The surface this binder covers is an exposed stretch of beta sheet, with neighboring loops and helices, on an RNase H type-1 domain-containing protein from Lactobacillaceae. A 68-residue minibinder lays its second strand along a target strand and rests its first helix against the sheet.

Target sequence: MIRLYCDAARQQHSGVSTAGAIVIVNKQQQQFKTTLGPLPDNHAAEFTALLWILQQLSLQDAMLTIYVDSKIVADSLNKQYAKHYQAYVDDIWLILNQVKFVSIEWISEKENLGAHHLALQMLHQKNKS

Starting binder sequence: MLTEKQKKLIDDLLEYFFEVMGLSAALFEKQKAKLYEAFDTTNPDNITFVFFDENGKEHYIYFNLKEQ

Folding the sequences together gives this model.
């Protein structure tokens, strides 16, 4: 069973975005962070962050629970439909269709602080160039 | 038709999910029975199962039961 927490950080002015994720496998935690580049809005950043971390994992026949703090992202993925973000939903489900089990759970921002802090750390590093 | 292996997989996955989410044993048994009935009726390779918990929160669970 893989438990995945994911979040993005985005600078409003520039659109520069970063991602953070916590992956828990067999009670062992792994932390990930990266740059995502400029993105048009916070939802695009969160979708891109999730796509990024899913691409880092070996998910064939996996048992996966995904935690995100965006209701729009969770709802869009659970319904496999998004009016403005369908391409992201489709790309993510191309990966998720290989799992044995997945649940995508909306959680509060307070419950996702670990992933958020990793994204912020990456944003700080990029700003200090 | 669900095989005994597939039933065991569903039971284990759903039990784990209910434990992680803190959901009651009564809800677990009810949802498991519904999931078995839905799959036996349609026999899909995969299914998205939807239910509401005791707090009114909606949950979506995707199961892929195809042997690969």
């Amino acid at each position: 069973m893989i438990r995945l927490y994911c979040d993005a950080a985005r600078q409003q002015h520039s659109g520069v975005s970063t991602a953070g994720a916590i992956v828990i496998v067999n009670k062992q935690q792994q932390q990930f962070k990266t740059t995502l580049g400029p993105l048009p809005d916070n939802h695009a950043a969160e979708f891109t962050a999730l796509l990024w971390i899913l691409q880092q994992l070996s998910l064939q026949d996996a048992m996966l629970t995904i935690y995100v703090d965006s209701k729009i992202v969770a709802d869009s993925l659970n319904k496999q439909y998004a009016k403005h973000y369908q391409a992201y939903v489709d790309d993510i489900w191309l990966i998720l269709n290989q799992v044995k089990f997945v649940s995508i759970e909306w959680i509060s921002e307070k419950e996702n602080l670990g992933a958020h802090h990793l994204a912020l750390q990456m944003l700080h590093q990029k700003n200090k160039s | 038709m669900l095989t005994e292996k597939q039933k065991k997989l569903i039971d284990d996955l759903l039990e784990y999910f209910f434990e992680v989410m803190g959901l009651s044993a009564a809800l677990f048994e009810k949802q498991k029975a519904k999931l078995y009935e839905a799959f036996d009726t349609t026999n899909p390779d995969n299914i998205t199962f939807v239910f509401f918990d005791e707090n009114g929160k909606e949950h979506y669970i995707y199961f892929n039961l195809k042997e690969q």

Every structure and every change in binding here is a computed prediction, unconfirmed by measurement. Each design makes mutations in the parent sequence, meaning the best binder so far.

Binder Asn64, on the second strand, hydrogen-bonds to the backbone of target Asn97 and Val99 and pairs with Lys100. Does N64Y weaken or strengthen binding?

Result: It weakens predicted binding, so the parent sequence stays. Tyrosine keeps the backbone pairing with target Lys100 but loses the bonds to Asn97 and Val99. A short amide probably reaches those backbone groups in a way a bulky ring cannot.

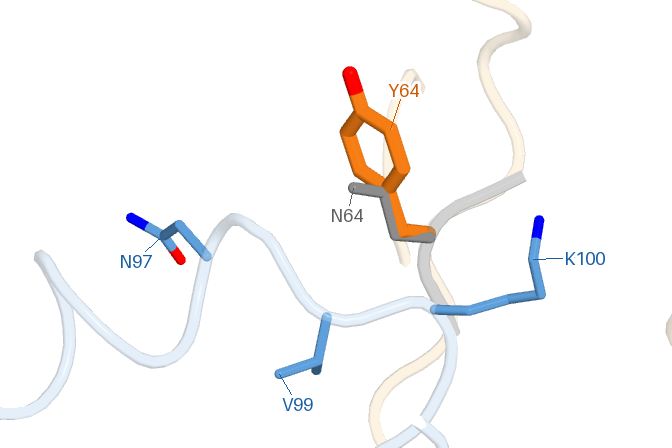
N64Y beside target Asn97, Val99 and Lys100, with the old side chain gray, the new one orange and target residues blue. The close-ups each come from a single predicted structure, whose polar contacts are dashed; only those that persist from model to model count as bonds in the text.

Binder Phe17, on the first helix, lies against target Phe101, Ser103 and Glu105. Would F17S, together with N64D at the asparagine just discussed, be expected to raise or lower binding?

Result: Lower it, most likely, and by a lot. The binder can no longer be placed reliably, so there are no new contacts to read. Losing an aromatic face and losing a hydrogen-bond donor could both contribute.

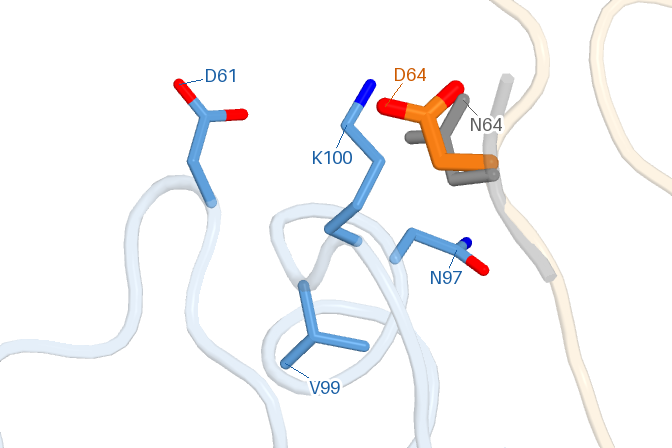
N64D with target Asp61, Asn97, Val99 and Lys100.

F17Y adds a hydroxyl to that same ring over target Phe101, Ser103 and Glu105. In which direction does it shift affinity?

Result: Neither; predicted affinity is about the same, and the mutation is not kept. Tyrosine preserves the packing and hydrogen-bonds to target Glu105, while binder Lys57, His59 and Tyr60 each lose a hydrogen bond. The gain and losses may cancel.

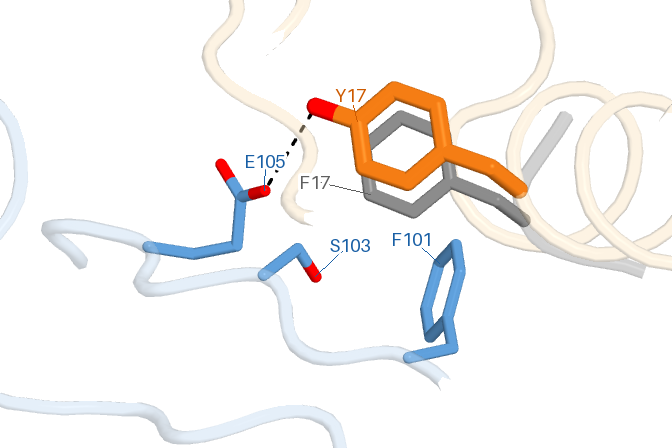
F17Y with target Phe101, Ser103 and Glu105.

Binder Leu9, also on the first helix, touches target Lys100. How does binding change when L9F is combined with F17Q, which replaces the ring over target Phe101?

Result: The pair erodes predicted binding. Phe9 still meets target Lys100. Gln17 touches target Phe101 and hydrogen-bonds to Thr65, but leaves Ser103 and Glu105, and binder Lys57 loses its salt bridge. The missing ring is a plausible cause, though neither mutation is tested alone.

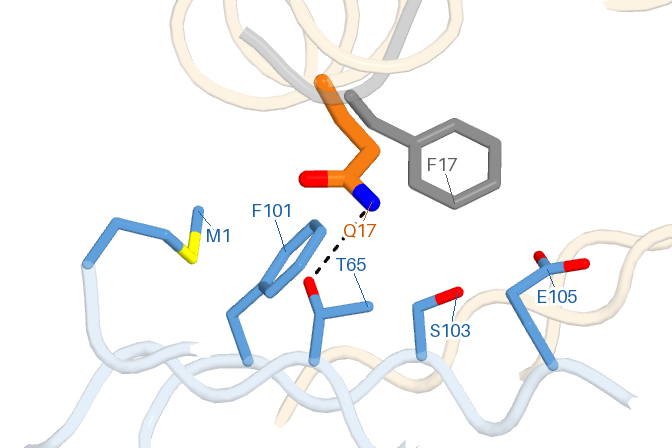
F17Q with target Met1, Thr65, Phe101, Ser103 and Glu105.

Binder Ile61, on the second strand, rests against target Phe101. Does I61L reduce binding?

Result: No, it increases predicted binding, and this design becomes the parent sequence. Leucine touches the same Phe101, and binder Lys66 loses a backbone hydrogen bond to target Lys100, so the contacts do not explain the gain. Perhaps branching farther from the backbone fits the ring better.

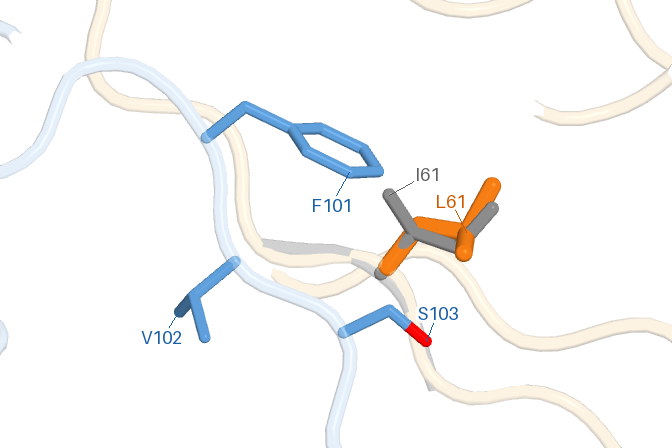
I61L with target Phe101, Val102 and Ser103.

The next design pairs L9F, at the leucine touching target Lys100, with F17Y, at the ring over target Phe101, Ser103 and Glu105. Is the effect on affinity enhancing, neutral or detrimental?

Result: Neutral, as modelled, and neither mutation is kept. Phe9 adds contact with target Met63, while Tyr17 bonds to target Glu105 but leaves Phe101. Binder Lys57 and His59 lose their polar links, so the design seems merely to exchange contacts.

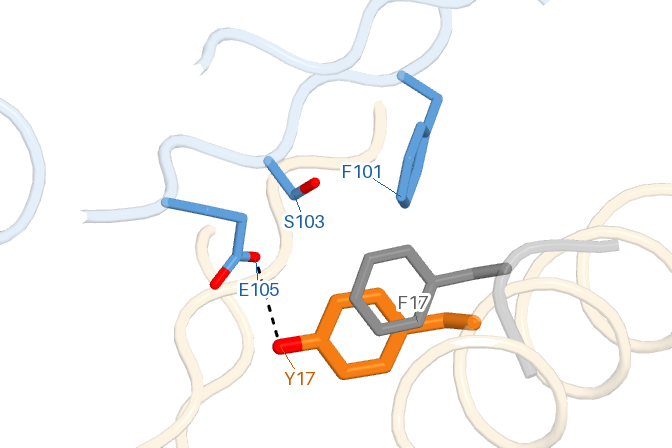
F17Y, made alongside L9F, with target Phe101, Ser103 and Glu105.

Binder Val20, on the first helix, only grazes target Tyr67. Does V20M weaken or strengthen binding?

Result: Neither; predicted binding is steady, and valine stays. The longer methionine reaches target Arg3 and Thr65, but these polar neighbors probably offer a greasy side chain little reward.

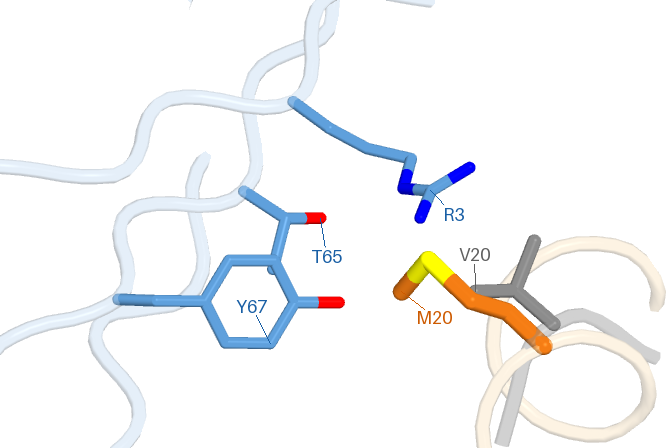
V20M with target Arg3, Thr65 and Tyr67.

Binder Tyr62, on the second strand, sits against target Trp93, Val99 and Val102, while binder Asn64 bonds to the target backbone at Asn97 and Val99. Would Y62N with N64D be expected to raise or lower binding?

Result: Lower it, most likely. Both positions keep their backbone pairing, but Asn62 loses target Val99, and Asp64 loses the bonds to Asn97 and Val99. Aspartate's side chain cannot donate to backbone carbonyls, which may explain the drop, although this design cannot separate the two mutations.

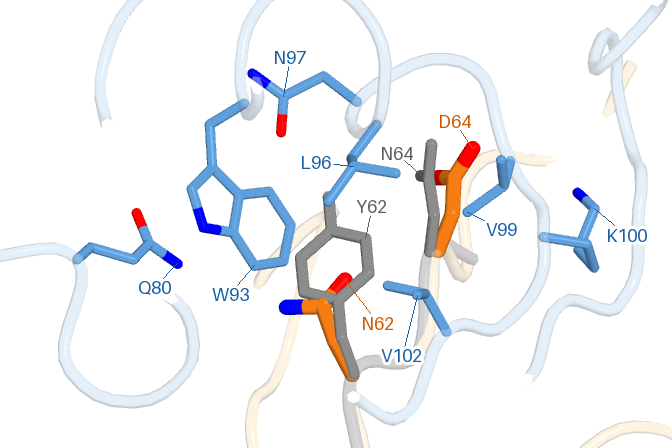
Y62N and N64D with target Trp93, Asn97, Val99, Lys100 and Val102.

Binder Lys57, on the second strand, forms a salt bridge with target Glu105 and a hydrogen bond to the backbone of Trp106. In which direction does K57E shift affinity?

Result: Neither; computed affinity hardly moves, and lysine stays. Glutamate makes no lasting contact with the target. The original salt bridge is probably worth little, as is common where water competes for the charges.

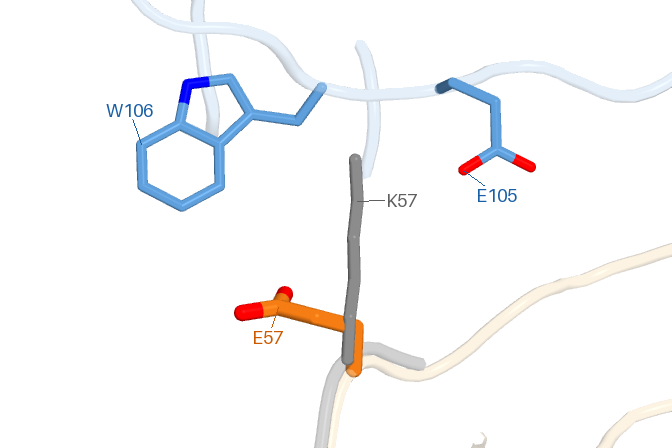
K57E with target Glu105 and Trp106.

Binder Leu61 touches target Phe101, and its neighbor Tyr62 touches target Trp93, Val99 and Val102. How do L61N and Y62L together change binding?

Result: They erode predicted binding severely. No dependable arrangement of the complex emerges. A polar amide against target Phe101 may spoil a hydrophobic contact, but Y62L could share the blame.

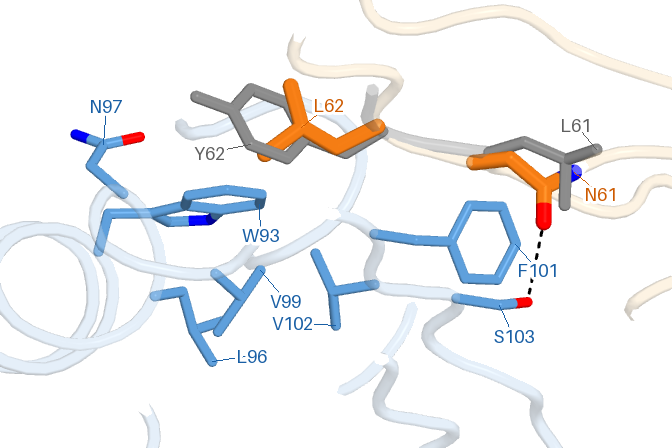
L61N and Y62L with target Trp93, Val99, Phe101, Val102 and Ser103.

Binder His59, on the second strand, hydrogen-bonds to target Glu105. Does H59R, combined with Y62M at the tyrosine against target Trp93, Val99 and Val102, reduce binding?

Result: Yes, it reduces predicted binding. Arg59 forms a salt bridge with target Glu105, and Met62 keeps target Trp93 and Val102 but loses Val99. Binder Phe17 also slips off Glu105, and binder Tyr60 loses its backbone bond to target Ser103, suggesting a looser fit overall.

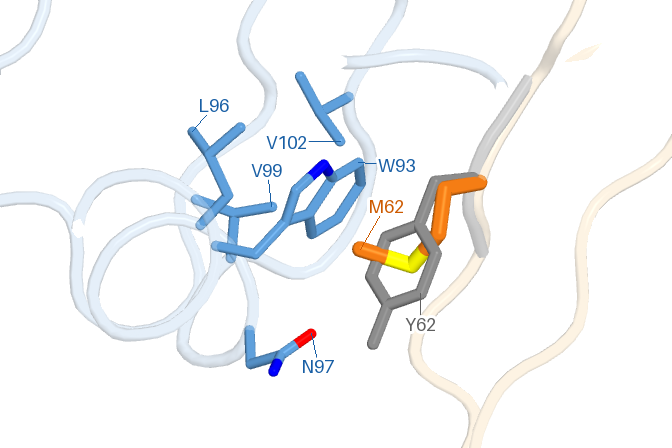
Y62M with target Trp93, Leu96, Asn97, Val99 and Val102.

Now take H59R alone, again replacing the histidine bonded to target Glu105. Is it enhancing, neutral or detrimental?

Result: Neutral, by prediction, so histidine stays. The salt bridge forms and binder Met21 gains contact with target Tyr67, while binder Tyr60 again loses its bond to Ser103. These changes may balance, which points to Y62M as the likelier cause of the previous decline.

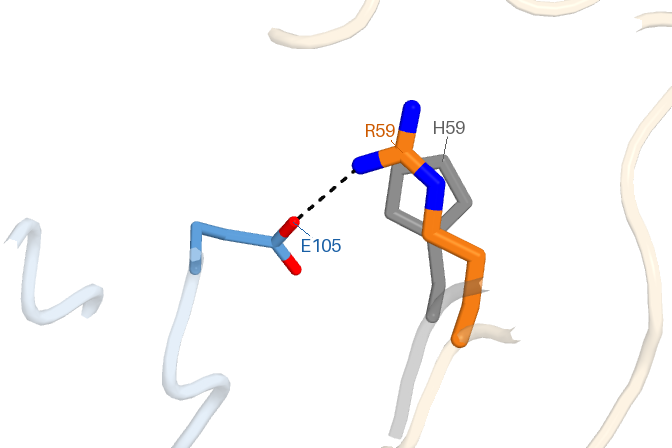
H59R with target Glu105.

Binder Leu13, on the first helix, nestles against target Met63 and Phe101. Does L13K weaken or strengthen binding?

Result: It greatly weakens predicted binding. Lysine still touches both residues and also reaches target Lys100, while binder Leu9 loses Lys100 and binder Tyr62 loses target Val99. Placing a charge in a hydrophobic patch, next to another positive charge, is probably costly.

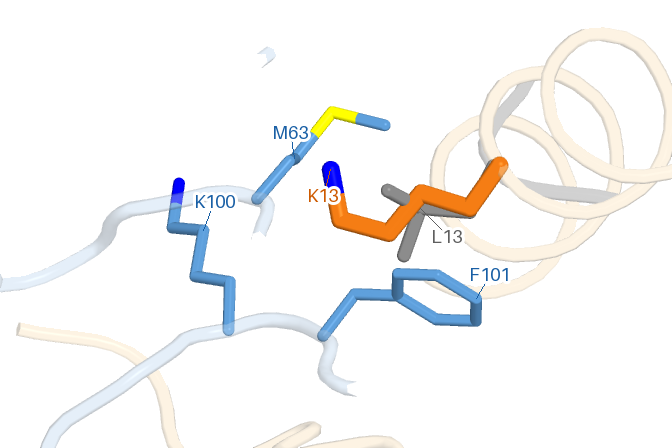
L13K with target Met63, Lys100 and Phe101.

Binder Phe17 covers target Phe101, Ser103 and Glu105, and binder Tyr62 covers target Trp93, Val99 and Val102. Would F17A with Y62S be expected to raise or lower binding?

Result: Lower it, most likely, and sharply. Ala17 retains only target Phe101, and Ser62 only target Trp93 and the backbone pairing with Val102. Shrinking both side chains at once probably removes too much packing.

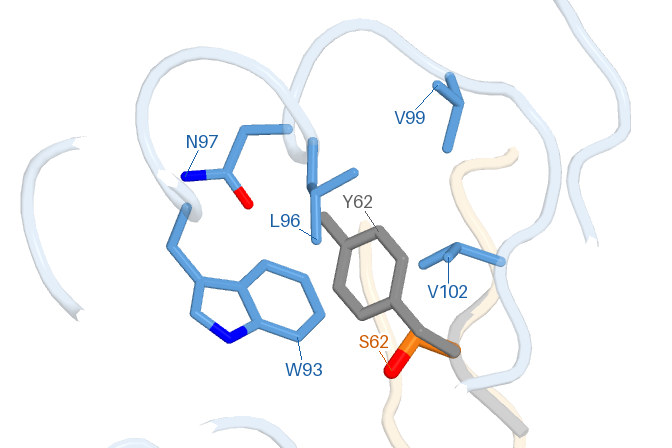
Y62S with target Trp93, Leu96, Asn97, Val99 and Val102.

Binder Lys66, in the loop after the second strand, makes only slight contact with target Lys100. In which direction does K66R shift affinity?

Result: Neither; expected affinity is about the same, and the mutation is dropped. Arginine hydrogen-bonds to the backbone of target Asn97, and its own backbone bonds to Lys100. So near the chain's end, such bonds may barely repay the flexibility they cost.

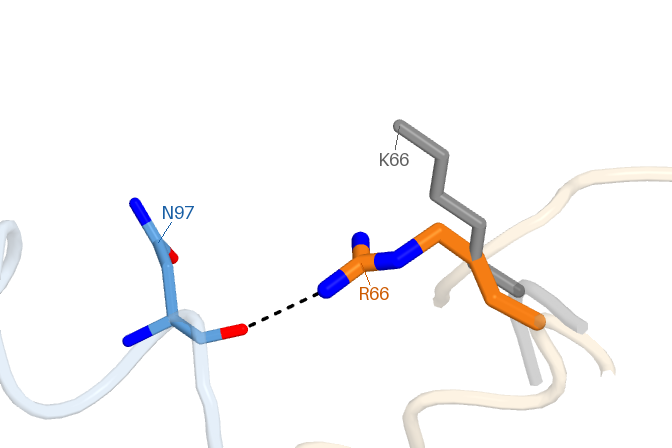
K66R with target Asn97.

Binder Tyr60, on the second strand, leans on Asn78 in a target helix and bonds through its backbone to target Ser103. How does binding change when Y60W comes with Y62N, at the tyrosine against target Trp93, Val99 and Val102?

Result: The pair boosts predicted binding and becomes the parent sequence. Trp60 keeps the old contacts and extends to target Lys79. Asn62 gives up target Val99 but keeps Trp93 and Val102, adding a hydrogen bond to the Val102 backbone. The broader ring and the extra bond may both help; neither mutation is isolated. Since Y62N is accommodated here, N64D looks the likelier problem in their earlier pairing.

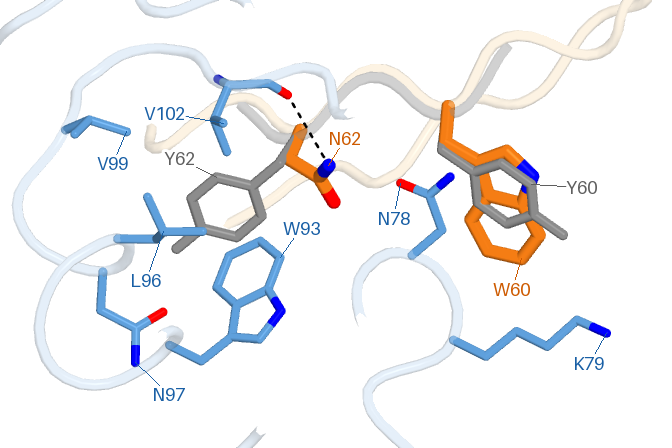
Y60W and Y62N with target Asn78, Lys79, Trp93, Val99 and Val102.

The best design overall carries Y60W, I61L and Y62N. It is predicted to bind far better than the starting sequence, with a confidently modelled interface.

Final binder sequence: MLTEKQKKLIDDLLEYFFEVMGLSAALFEKQKAKLYEAFDTTNPDNITFVFFDENGKEHWLNFNLKEQ

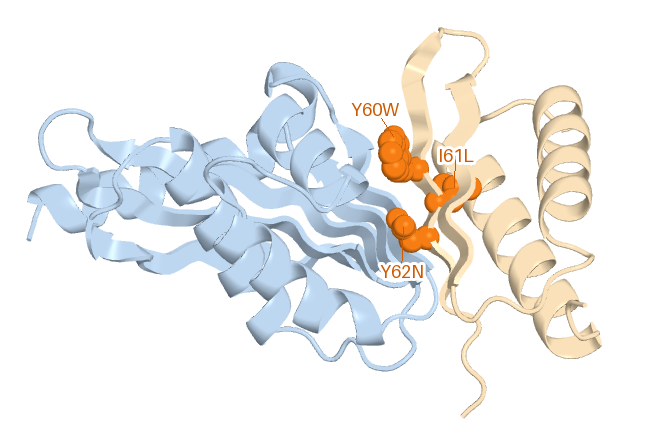
The final complex, with the target pale blue, the binder pale orange and the side chains that differ from the start as orange spheres.

What, then, does this target want? The predictions favor a binder strand paired with the backbone of target Lys100 and Val102, and hydrophobic side chains gathered around target Phe101. On the binder, that means leucine at 13, an aromatic ring at 17 and leucine in preference to isoleucine at 61. They also favor asparagine at 64, bonding to the target backbone at Asn97 and Val99, and the combination of tryptophan at 60, against target Asn78 and Lys79, with asparagine at 62.

The predictions disfavor lysine at binder position 13 and tyrosine at 64. Designs with aspartate at 64, a small or polar non-aromatic residue at 17, asparagine at 61, or leucine, methionine or serine at 62 also fare worse, though each of these appears only alongside another mutation. The substitutions tried at 20, 57, 59 and 66 make little predicted difference, even when they add or remove a salt bridge.